# Minibinder mutations against a nuclear transport factor 2 family protein

Target, a nuclear transport factor 2 family protein: MTQTAPDGGTPGEPGGPGAPQASEAPEARELRETVDYIGVTRLQARYADAVSCRAWAEFAEIFAADAVVVVDTGVGEPLRLAGPDGVSGFISGAIERFEFFQFVPLNTRVETSVGGDPDAAEGRLYICELRQDRESGRWTNAFGVYHDQYRRTPGPAGTPRWVFVHRRYQSLARTTGRAEVFDFPHHLAPGALGTIAP

Starting binder: VEEERRIIESQEFKTSAELREFANQFIRDQQKEMQAALDAGEDKEIKKRMYSKLSMLLDLKDEEVDEFEERQRRANQ

This is the structural model for those sequences.
């Protein structure tokens, strides 16, 4: 009876552990990483739509229950938010003053299979917020970048899905004033794209 | 926020950088209060109002700096 995995694999399952697996063929790796890249960018798009539509219930689906979000406003100590409710509570409160609010993803860079783990990914997502203040009617933009870590998890009915597990928001500029333009993040190797801020 | 605006406008600043740093004190204080409320598990509506105020303070800083720099530009013409 070989249902155990003493040879590095569960008996009855192809490719069990315990023996060196044949290296994944380059074409199969490229396909898997391409599918994973698309999965992460679909998550990014789902986030953008949820915020723009103020669909806060979506956050429980796209953020891990133990996700951490760090918000660096460029002033003082960054804020640390815990879980989907912490994140959605922050965003909904911060944008409540706006009559119009559209979250716009710009360019992104995503690295898959981080640290050799096919269930881990990192990313950098540049963003713009298009905003009209309800009280004054004034239009402004805010520019920033997200440094993200993602994880692939089991979804409903066993369909895998990607979720945010860590995000650091870094403000870059706002058109409200002439003003503060902050440093762009250093162009970094894949392992640093979603690095957790202190 | 209107109180913070009143306080800023009652000050005399030599440079926009001085005004910006003065306004940053309000933002730092608000972020400390927000983090404390987050850590204490405060009511959702209380936290939401704190987040809204932070958003307004960030804009207030930029507005005041912009107005200061405009006054300086006019004075130099």
């Amino acid at each position: 009876m070989t249902q155990t995995a003493p040879d590095g694999g569960t008996p009855g399952e192809p490719g069990g552990p315990g023996a060196p697996q044949a290296s994944e063929a380059p074409e199969a790796r490229e396909l898997r990483e391409t599918v994973d890249y698309i999965g992460v960018t679909r998550l990014q798009a789902r986030y953008a739509d949820a915020v723009s539509c103020r669909a806060w219930a979506e956050f429980a689906e796209i953020f891990a229950a133990d996700a951490v979000v760090v918000v660096d406003t460029g002033v003082g100590e960054p804020l640390r938010l815990a879980g989907p409710d912490g994140v959605s509570g922050f965003i909904s409160g911060a944008i409540e003053r706006f009559e119009f609010f559209q979250f716009v993803p710009l360019n992104t860079r995503v690295e898959t299979s981080v640290g050799g783990d096919p269930d881990a990914a990192e990313g950098r997502l540049y963003i713009c917020e298009l905003r009209q203040d309800r009280e004054s009617g004034r239009w402004t933009n805010a520019f920033g970048v997200y440094h993200d870590q993602y994880r692939r998890t089991p979804g409903p009915a066993g369909t895998p899905r990607w979720v945010f597990v860590h995000r650091r928001y870094q403000s870059l500029a706002r058109t409200t004033g002439r003003a503060e333009v902050f440093d762009f993040p250093h162009h970094l190797a894949p392992g640093a794209l979603g690095t957790i801020a202190p | 926020v209107e109180e913070e605006r009143r306080i800023i406008e009652s000050q005399e600043f030599k440079t926009s950088a001085e005004l910006r740093e003065f306004a940053n004190q309000f933002i730092r204080d608000q972020q400390k209060e927000m983090q404390a409320a987050l850590d204490a598990g405060e009511d959702k509506e209380i936290k939401k109002r704190m987040y809204s105020k932070l958003s307004m303070l960030l804009d207030l800083k930029d507005e005041e700096v912009d107005e200061f720099e405009e006054r300086q530009r006019r004075a130099n013409q």

All structures and outcomes here are computed predictions, not laboratory measurements.

## Leucine in place of Ile27, phenylalanine in place of Glu63

Q: In the starting binder, the current lead, Ile27 (helix 2) rests on target Val75, and Glu63 (helix 3) forms a salt bridge with target Arg138. How does this mutant compare?

A: It scores about the same and is set aside. Leu27 still meets Val75. Phe63 lies against Arg138 and makes a backbone hydrogen bond with target Thr176, perhaps offsetting the lost bridge.

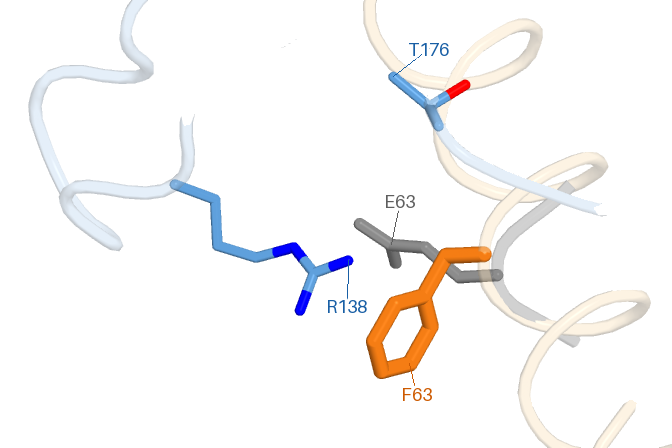
Phenylalanine (orange) in place of Glu63 (gray), with target Arg138 and Thr176 (blue). The close-ups each come from a single predicted structure, whose polar contacts are dashed; some don't hold up in repeat predictions, and the text doesn't count them.

## Leucine in place of both Tyr51 and Asp59

Q: On binder helix 3, Tyr51 covers target Gly89, Phe90 and Gly93, while Asp59 pairs with target Arg97 and Arg131 and hydrogen-bonds to Thr176. What do two leucines do?

A: The mutant scores far below the current lead. It has no reliable predicted placement, so its contacts are unknown. Losing the ring, the charge or both may be responsible.

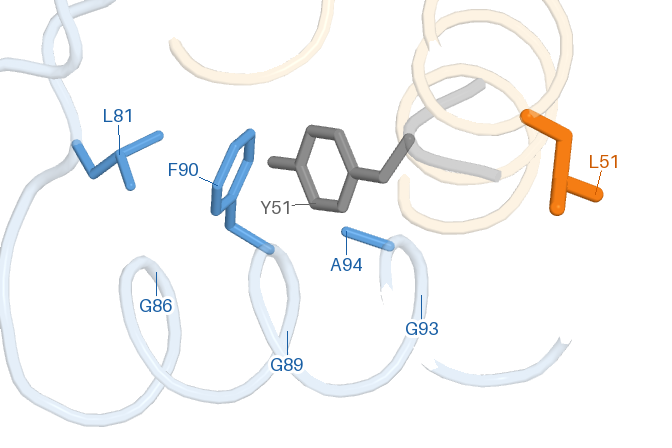
Leucine in place of Tyr51, overlaid on the earlier pose, with target Gly89, Phe90 and Gly93.

## Glutamate in place of both Asn24 and Asp66

Q: Binder Asn24 (helix 2) contacts target Val75, and Asp66 (helix 3) grazes target Gly177 and Arg178. How do glutamates fare?

A: They score about level with the current lead, which stays. Glu24 keeps the Val75 contact and Glu66 only brushes target Thr176, so neither appears to find a charged partner.

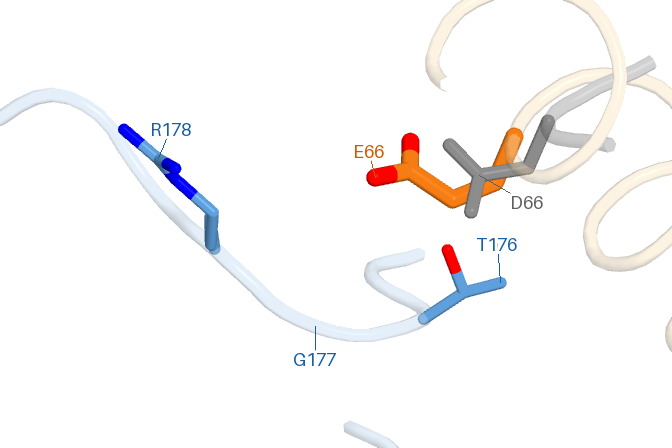
Glutamate in place of Asp66, with target Thr176, Gly177 and Arg178.

## Lysine in place of Ser52, arginine in place of Lys61

Q: On binder helix 3, Ser52 skims target Gly93 and Ala94, and Lys61 forms a salt bridge with target Glu180. What follows from changing both?

A: This mutant scores above the current lead and replaces it. Lys52 extends loosely toward target Glu96 and Arg97, and binder Asp62 gains a hydrogen bond to target Thr176. Yet Arg61 loses the bridge and approaches target Arg174, another positive charge, so the contacts do not clearly explain the gain.

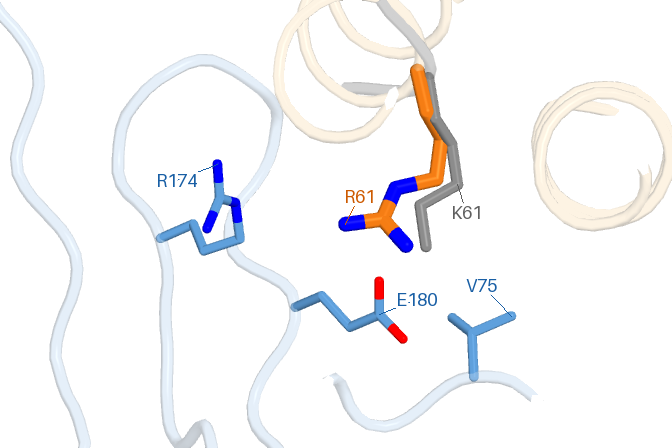
Arginine in place of Lys61, with target Val75, Arg174 and Glu180.

## Isoleucine in place of Leu38, glutamate in place of Asp66

Q: Binder Leu38 (helix 2) sits against target Leu81, and Asp66 now against target Gly177. Where does this pair land?

A: It scores above the current lead, and both mutations carry forward. Ile38 only grazes target Arg80 and Leu81, while Glu66 hydrogen-bonds to target Thr176 and the Gly177 backbone. Its longer reach may help, but it brings no gain alongside Glu24 earlier, so neither mutation can take sole credit.

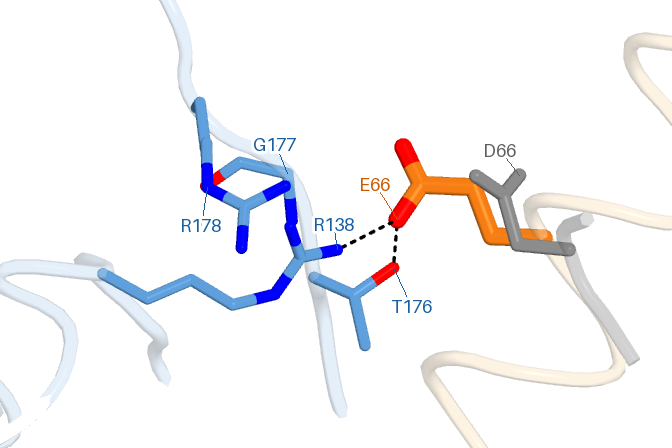
Glutamate in place of Asp66, with target Arg138, Thr176 and Gly177.

## Serine in place of Gln31, asparagine in place of Glu66

Q: Binder Gln31 (helix 2) touches target Leu79 and hydrogen-bonds to Thr73 and the Val75 and Glu77 backbones. Binder Glu66 bonds to target Thr176 and Gly177. What does shortening both do?

A: The result scores below the current lead. Ser31 keeps only a faint Leu79 contact, and Asn66 shifts its bond to the target's Arg178 backbone. Serine may be too short to fill glutamine's space.

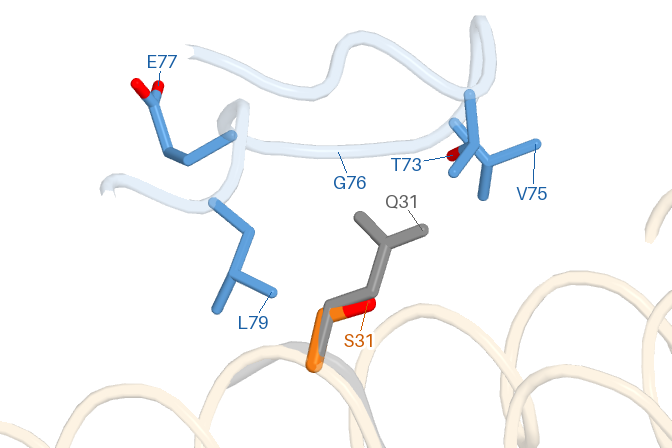
Serine in place of Gln31, with target Thr73, Val75, Glu77 and Leu79.

## Methionine in place of Gln31, aspartate in place of Glu66

Q: What if those same hydrogen-bonding binder residues become methionine and aspartate?

A: The mutant roughly ties with the current lead and is not kept. Met31 nestles against target Thr73 and Pro78, and Asp66 against target Thr176. Both positions lose their hydrogen bonds, suggesting that packing can compensate.

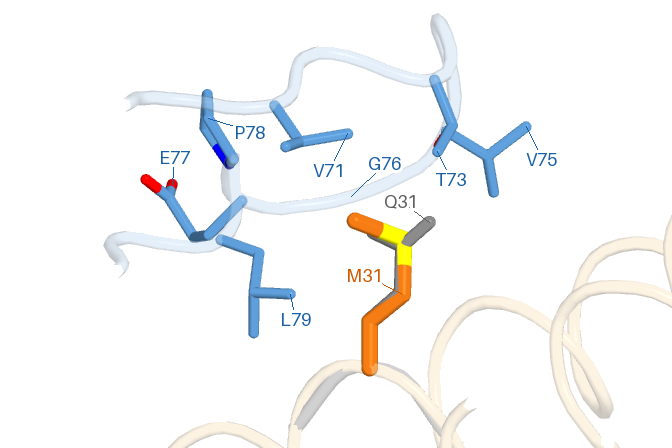
Methionine in place of Gln31, with target Thr73, Pro78 and Leu79.

## Serine in place of Lys48, asparagine in place of Asp59

Q: Binder Lys48 (helix 3) rests on target Gly93, and Asp59 now pairs with target Arg97, Arg131 and Arg174. How do neutral replacements compare?

A: They score below the current lead. Ser48 scarcely reaches Gly93, and Asn59 touches Arg97 without any salt bridge. Since asparagine is about aspartate's size, the missing negative charge is a likely cause.

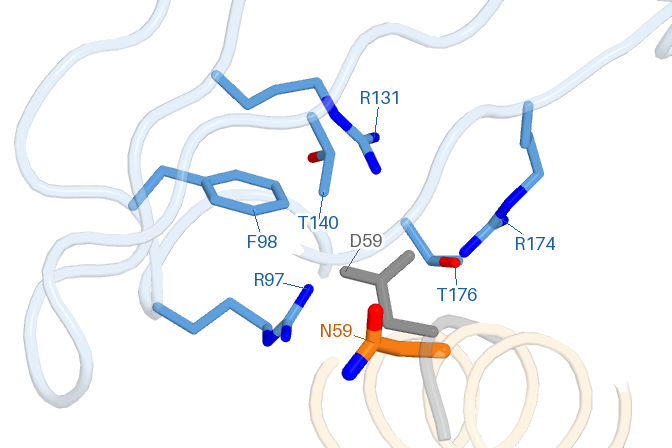
Asparagine in place of Asp59, with target Arg97, Arg131 and Arg174.

## Serine in place of Asp59, threonine in place of Asp62

Q: Binder Asp59 faces those arginines, while Asp62, one turn along, pairs with target Arg174 and touches Thr176. What happens with hydroxyl groups at both positions?

A: This mutant scores far below the current lead. Ser59 hydrogen-bonds to target Arg97, and Thr62 meets target Thr175 and Thr176. These contacts probably cannot replace two acids beside an arginine cluster.

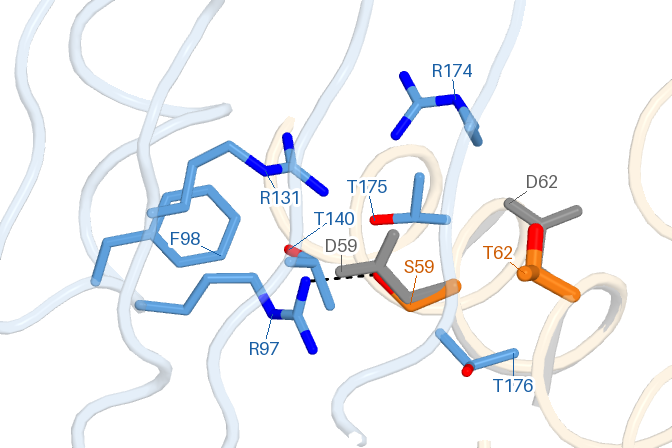
Serine in place of Asp59 and threonine in place of Asp62, with target Arg97, Arg131, Arg174 and Thr176.

## Phenylalanine in place of Leu58, glutamine in place of Glu63

Q: On binder helix 3, Leu58 contacts target Thr73 and Arg174, and Glu63 lies against target Arg138. How does this combination fare?

A: It scores below the current lead. Phe58 adds target Val75 to its contacts, but Gln63 barely reaches Arg138, and binder Asp62 stops packing against Arg174. Crowding by the ring or the lost charge could be responsible.

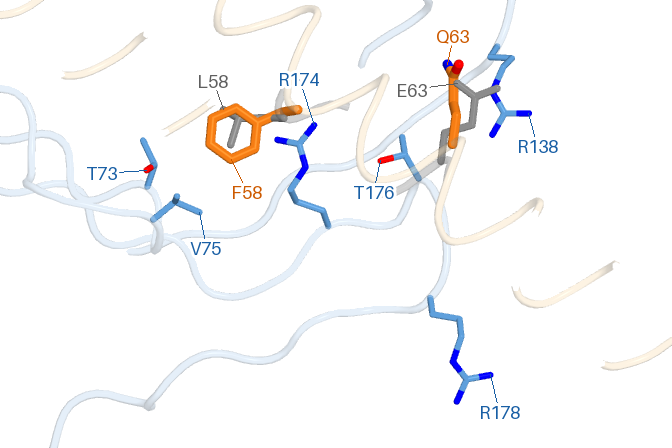
Phenylalanine in place of Leu58 and glutamine in place of Glu63, with target Thr73, Val75, Arg138 and Arg174.

## Leucine in place of Asn24, tryptophan in place of Tyr51

Q: Binder Asn24 touches target Val75, and Tyr51 lies across target Gly89, Phe90 and Gly93. What do more hydrophobic side chains bring?

A: The pair scores far below the current lead. Leu24 retains Val75, while Trp51 leaves Gly89 and adds target Leu79 and Leu81. Binder Arg28, Gln31 and Met34 each lose contact with part of the target, suggesting that the larger ring displaces helix 2.

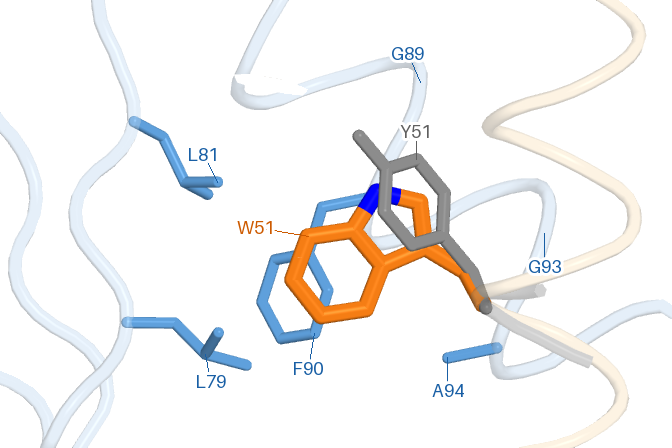
Tryptophan in place of Tyr51, with target Leu79, Leu81, Phe90 and Gly93.

## Alanine in place of Glu42, glutamate in place of Met56

Q: Glu42, in a binder loop, has no consistent target contact, and Met56 (helix 3) leans on target Arg97. What is the effect of mutating both?

A: The mutant scores about even, leaving the current lead in place. Ala42 likewise makes no lasting contact. Glu56 touches Arg97 without a salt bridge, which may be why its charge adds little.

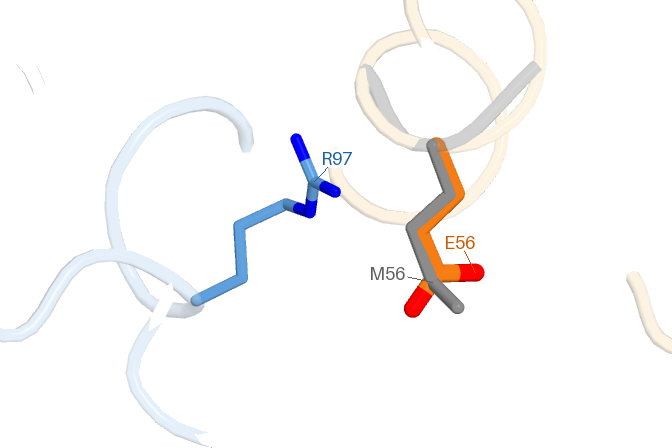
Glutamate in place of Met56, with target Arg97.

## Glutamate in place of both Asn24 and Met56

Q: Binder Asn24 and Met56 contact target Val75 and Arg97, respectively. How do two added acids compare?

A: They score much the same as the current lead and are not kept. Both contacts persist, with Glu24 near the similarly charged target Glu180. These positions seem tolerant.

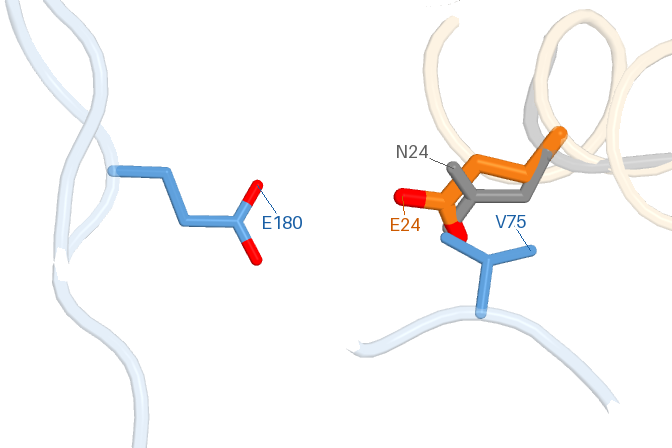
Glutamate in place of Asn24, with target Val75 and Glu180.

## Serine in place of Asp59, glutamine in place of Glu63

Q: Binder Asp59 pairs with target Arg97, Arg131 and Arg174, and Glu63 touches target Arg138. Where does this mutant rank?

A: It scores below the current lead. Ser59 offers only a hydrogen bond to Arg97, and Gln63 skims Arg138. The drop is smaller than when Ser59 accompanies Thr62, hinting that Asp62 matters more than Glu63.

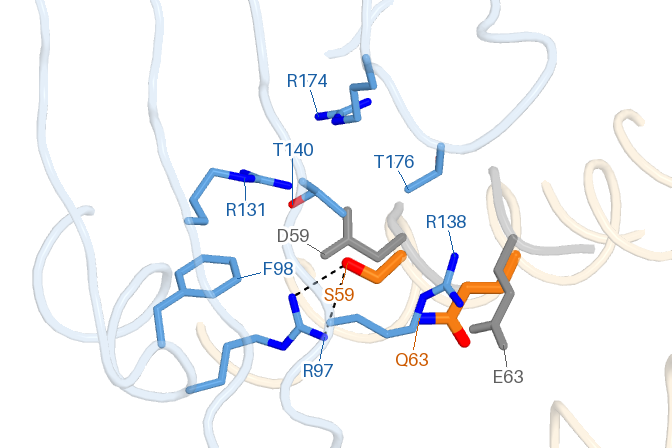
Serine in place of Asp59 and glutamine in place of Glu63, with target Arg97, Arg131, Arg138 and Arg174.

## Histidine in place of Lys52, isoleucine in place of Leu54

Q: On binder helix 3, Lys52 lightly contacts target Gly93, Ala94, Glu96 and Arg97, and Leu54 brushes target Leu79 and Phe90. What comes of replacing them?

A: The mutant scores far below the current lead. His52 settles against Arg97 and Ile54 grazes only Leu79, while binder Gln31 loses Leu79 and Met34 loses Phe90. Packing may be disturbed, though the contacts hardly explain so large a drop.

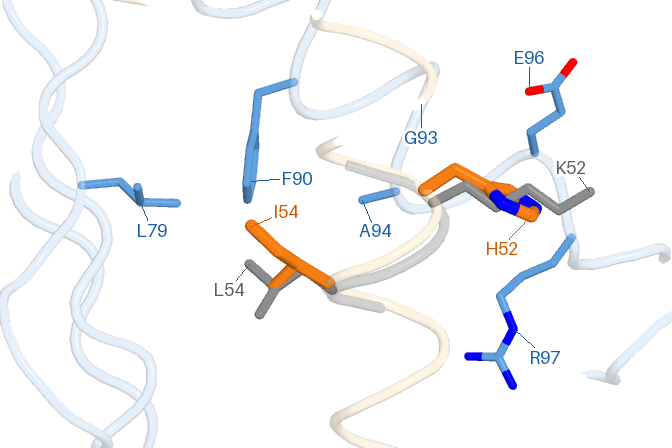
Histidine in place of Lys52 and isoleucine in place of Leu54, with target Leu79, Phe90, Glu96 and Arg97.

## Tyrosine in place of Ser55, proline in place of Glu66

Q: Binder Ser55 (helix 3) hydrogen-bonds to target Arg97 and the Ala94 backbone, and Glu66 to target Thr176 and Gly177. How do these mutations fare?

A: Together they score far below the current lead. Tyr55 presses on target Phe90 and Ala94, Pro66 barely meets Thr176, and those bonds vanish. Tyrosine may be too bulky, and proline may distort the helix.

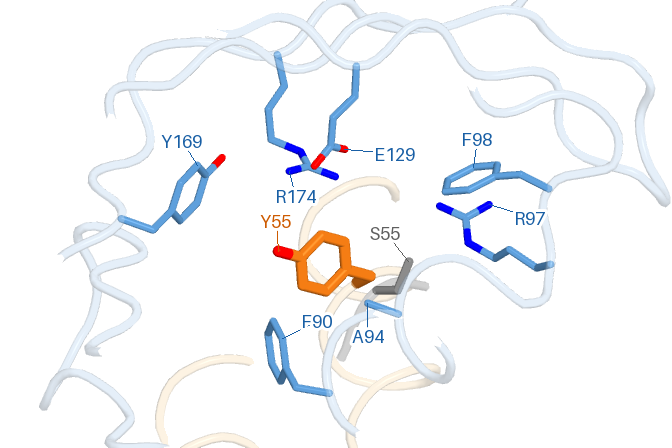
Tyrosine in place of Ser55, with target Phe90, Ala94 and Arg97.

## Isoleucine in place of Met34, serine in place of Lys48

Q: Binder Met34 (helix 2) contacts target Leu79 and Phe90, and Lys48 rests on target Gly93. What do shorter side chains do here?

A: The mutant scores above the current lead and succeeds it. Ile34 keeps Leu79, and Ser48 skims Gly93. Binder Lys52 gains a salt bridge with target Glu96, Leu54 packs against Phe90, and Ser55 adds a backbone hydrogen bond to target Arg97. Helix 3 may sit more snugly, though neither mutation is tested alone.

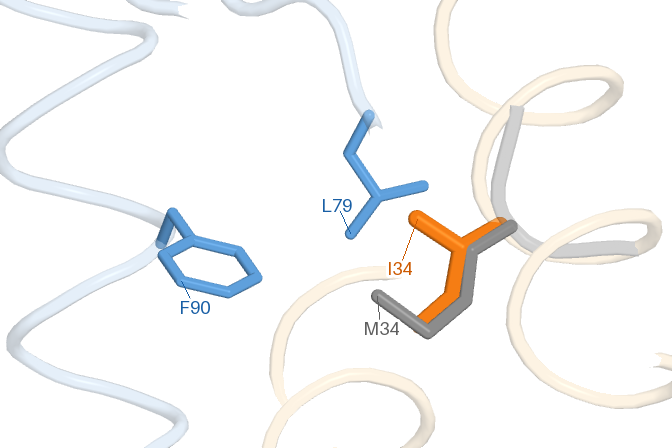
Isoleucine in place of Met34, with target Leu79 and Phe90.

## What the target wants from a binder

Best design overall: VEEERRIIESQEFKTSAELREFANQFIRDQQKEIQAAIDAGEDKEIKSRMYKKLSMLLDLRDEEVEEFEERQRRANQ

It scores far above the start, has a confidently predicted interface, and carries Ile34, Ile38, Ser48, Lys52, Arg61 and Glu66.

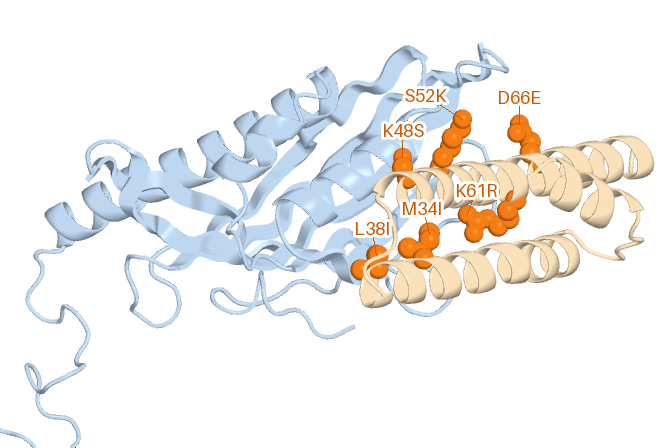
The final complex, with the target pale blue, the binder pale orange and side chains that differ from the start as orange spheres.

The predictions favor an acidic face on binder helix 3, especially Asp59 against target Arg97, Arg131 and Arg174, supported by Asp62. In the final model, binder Glu66 and Glu69 also pair with target Arg138 and Arg178, respectively.

Against the target helix, they favor binder Tyr51 and Leu54 on target Phe90, a positive Lys52 beside target Glu96, and a small, hydrogen-bonding Ser55. Along target Thr73 to Leu79, they favor binder Leu58, a long glutamine or methionine at 31, and a hydrophobic residue at 34. Binder positions 27, 42 and 56 tolerate the replacements tried, and 24 accepts glutamate.

Because the mutations come in pairs, individual blame is uncertain. Still, the predictions disfavor neutralizing binder Asp59 or Asp62, shrinking Gln31 to serine, enlarging residues 51, 55 or 58, combining His52 with Ile54, and putting proline in helix 3.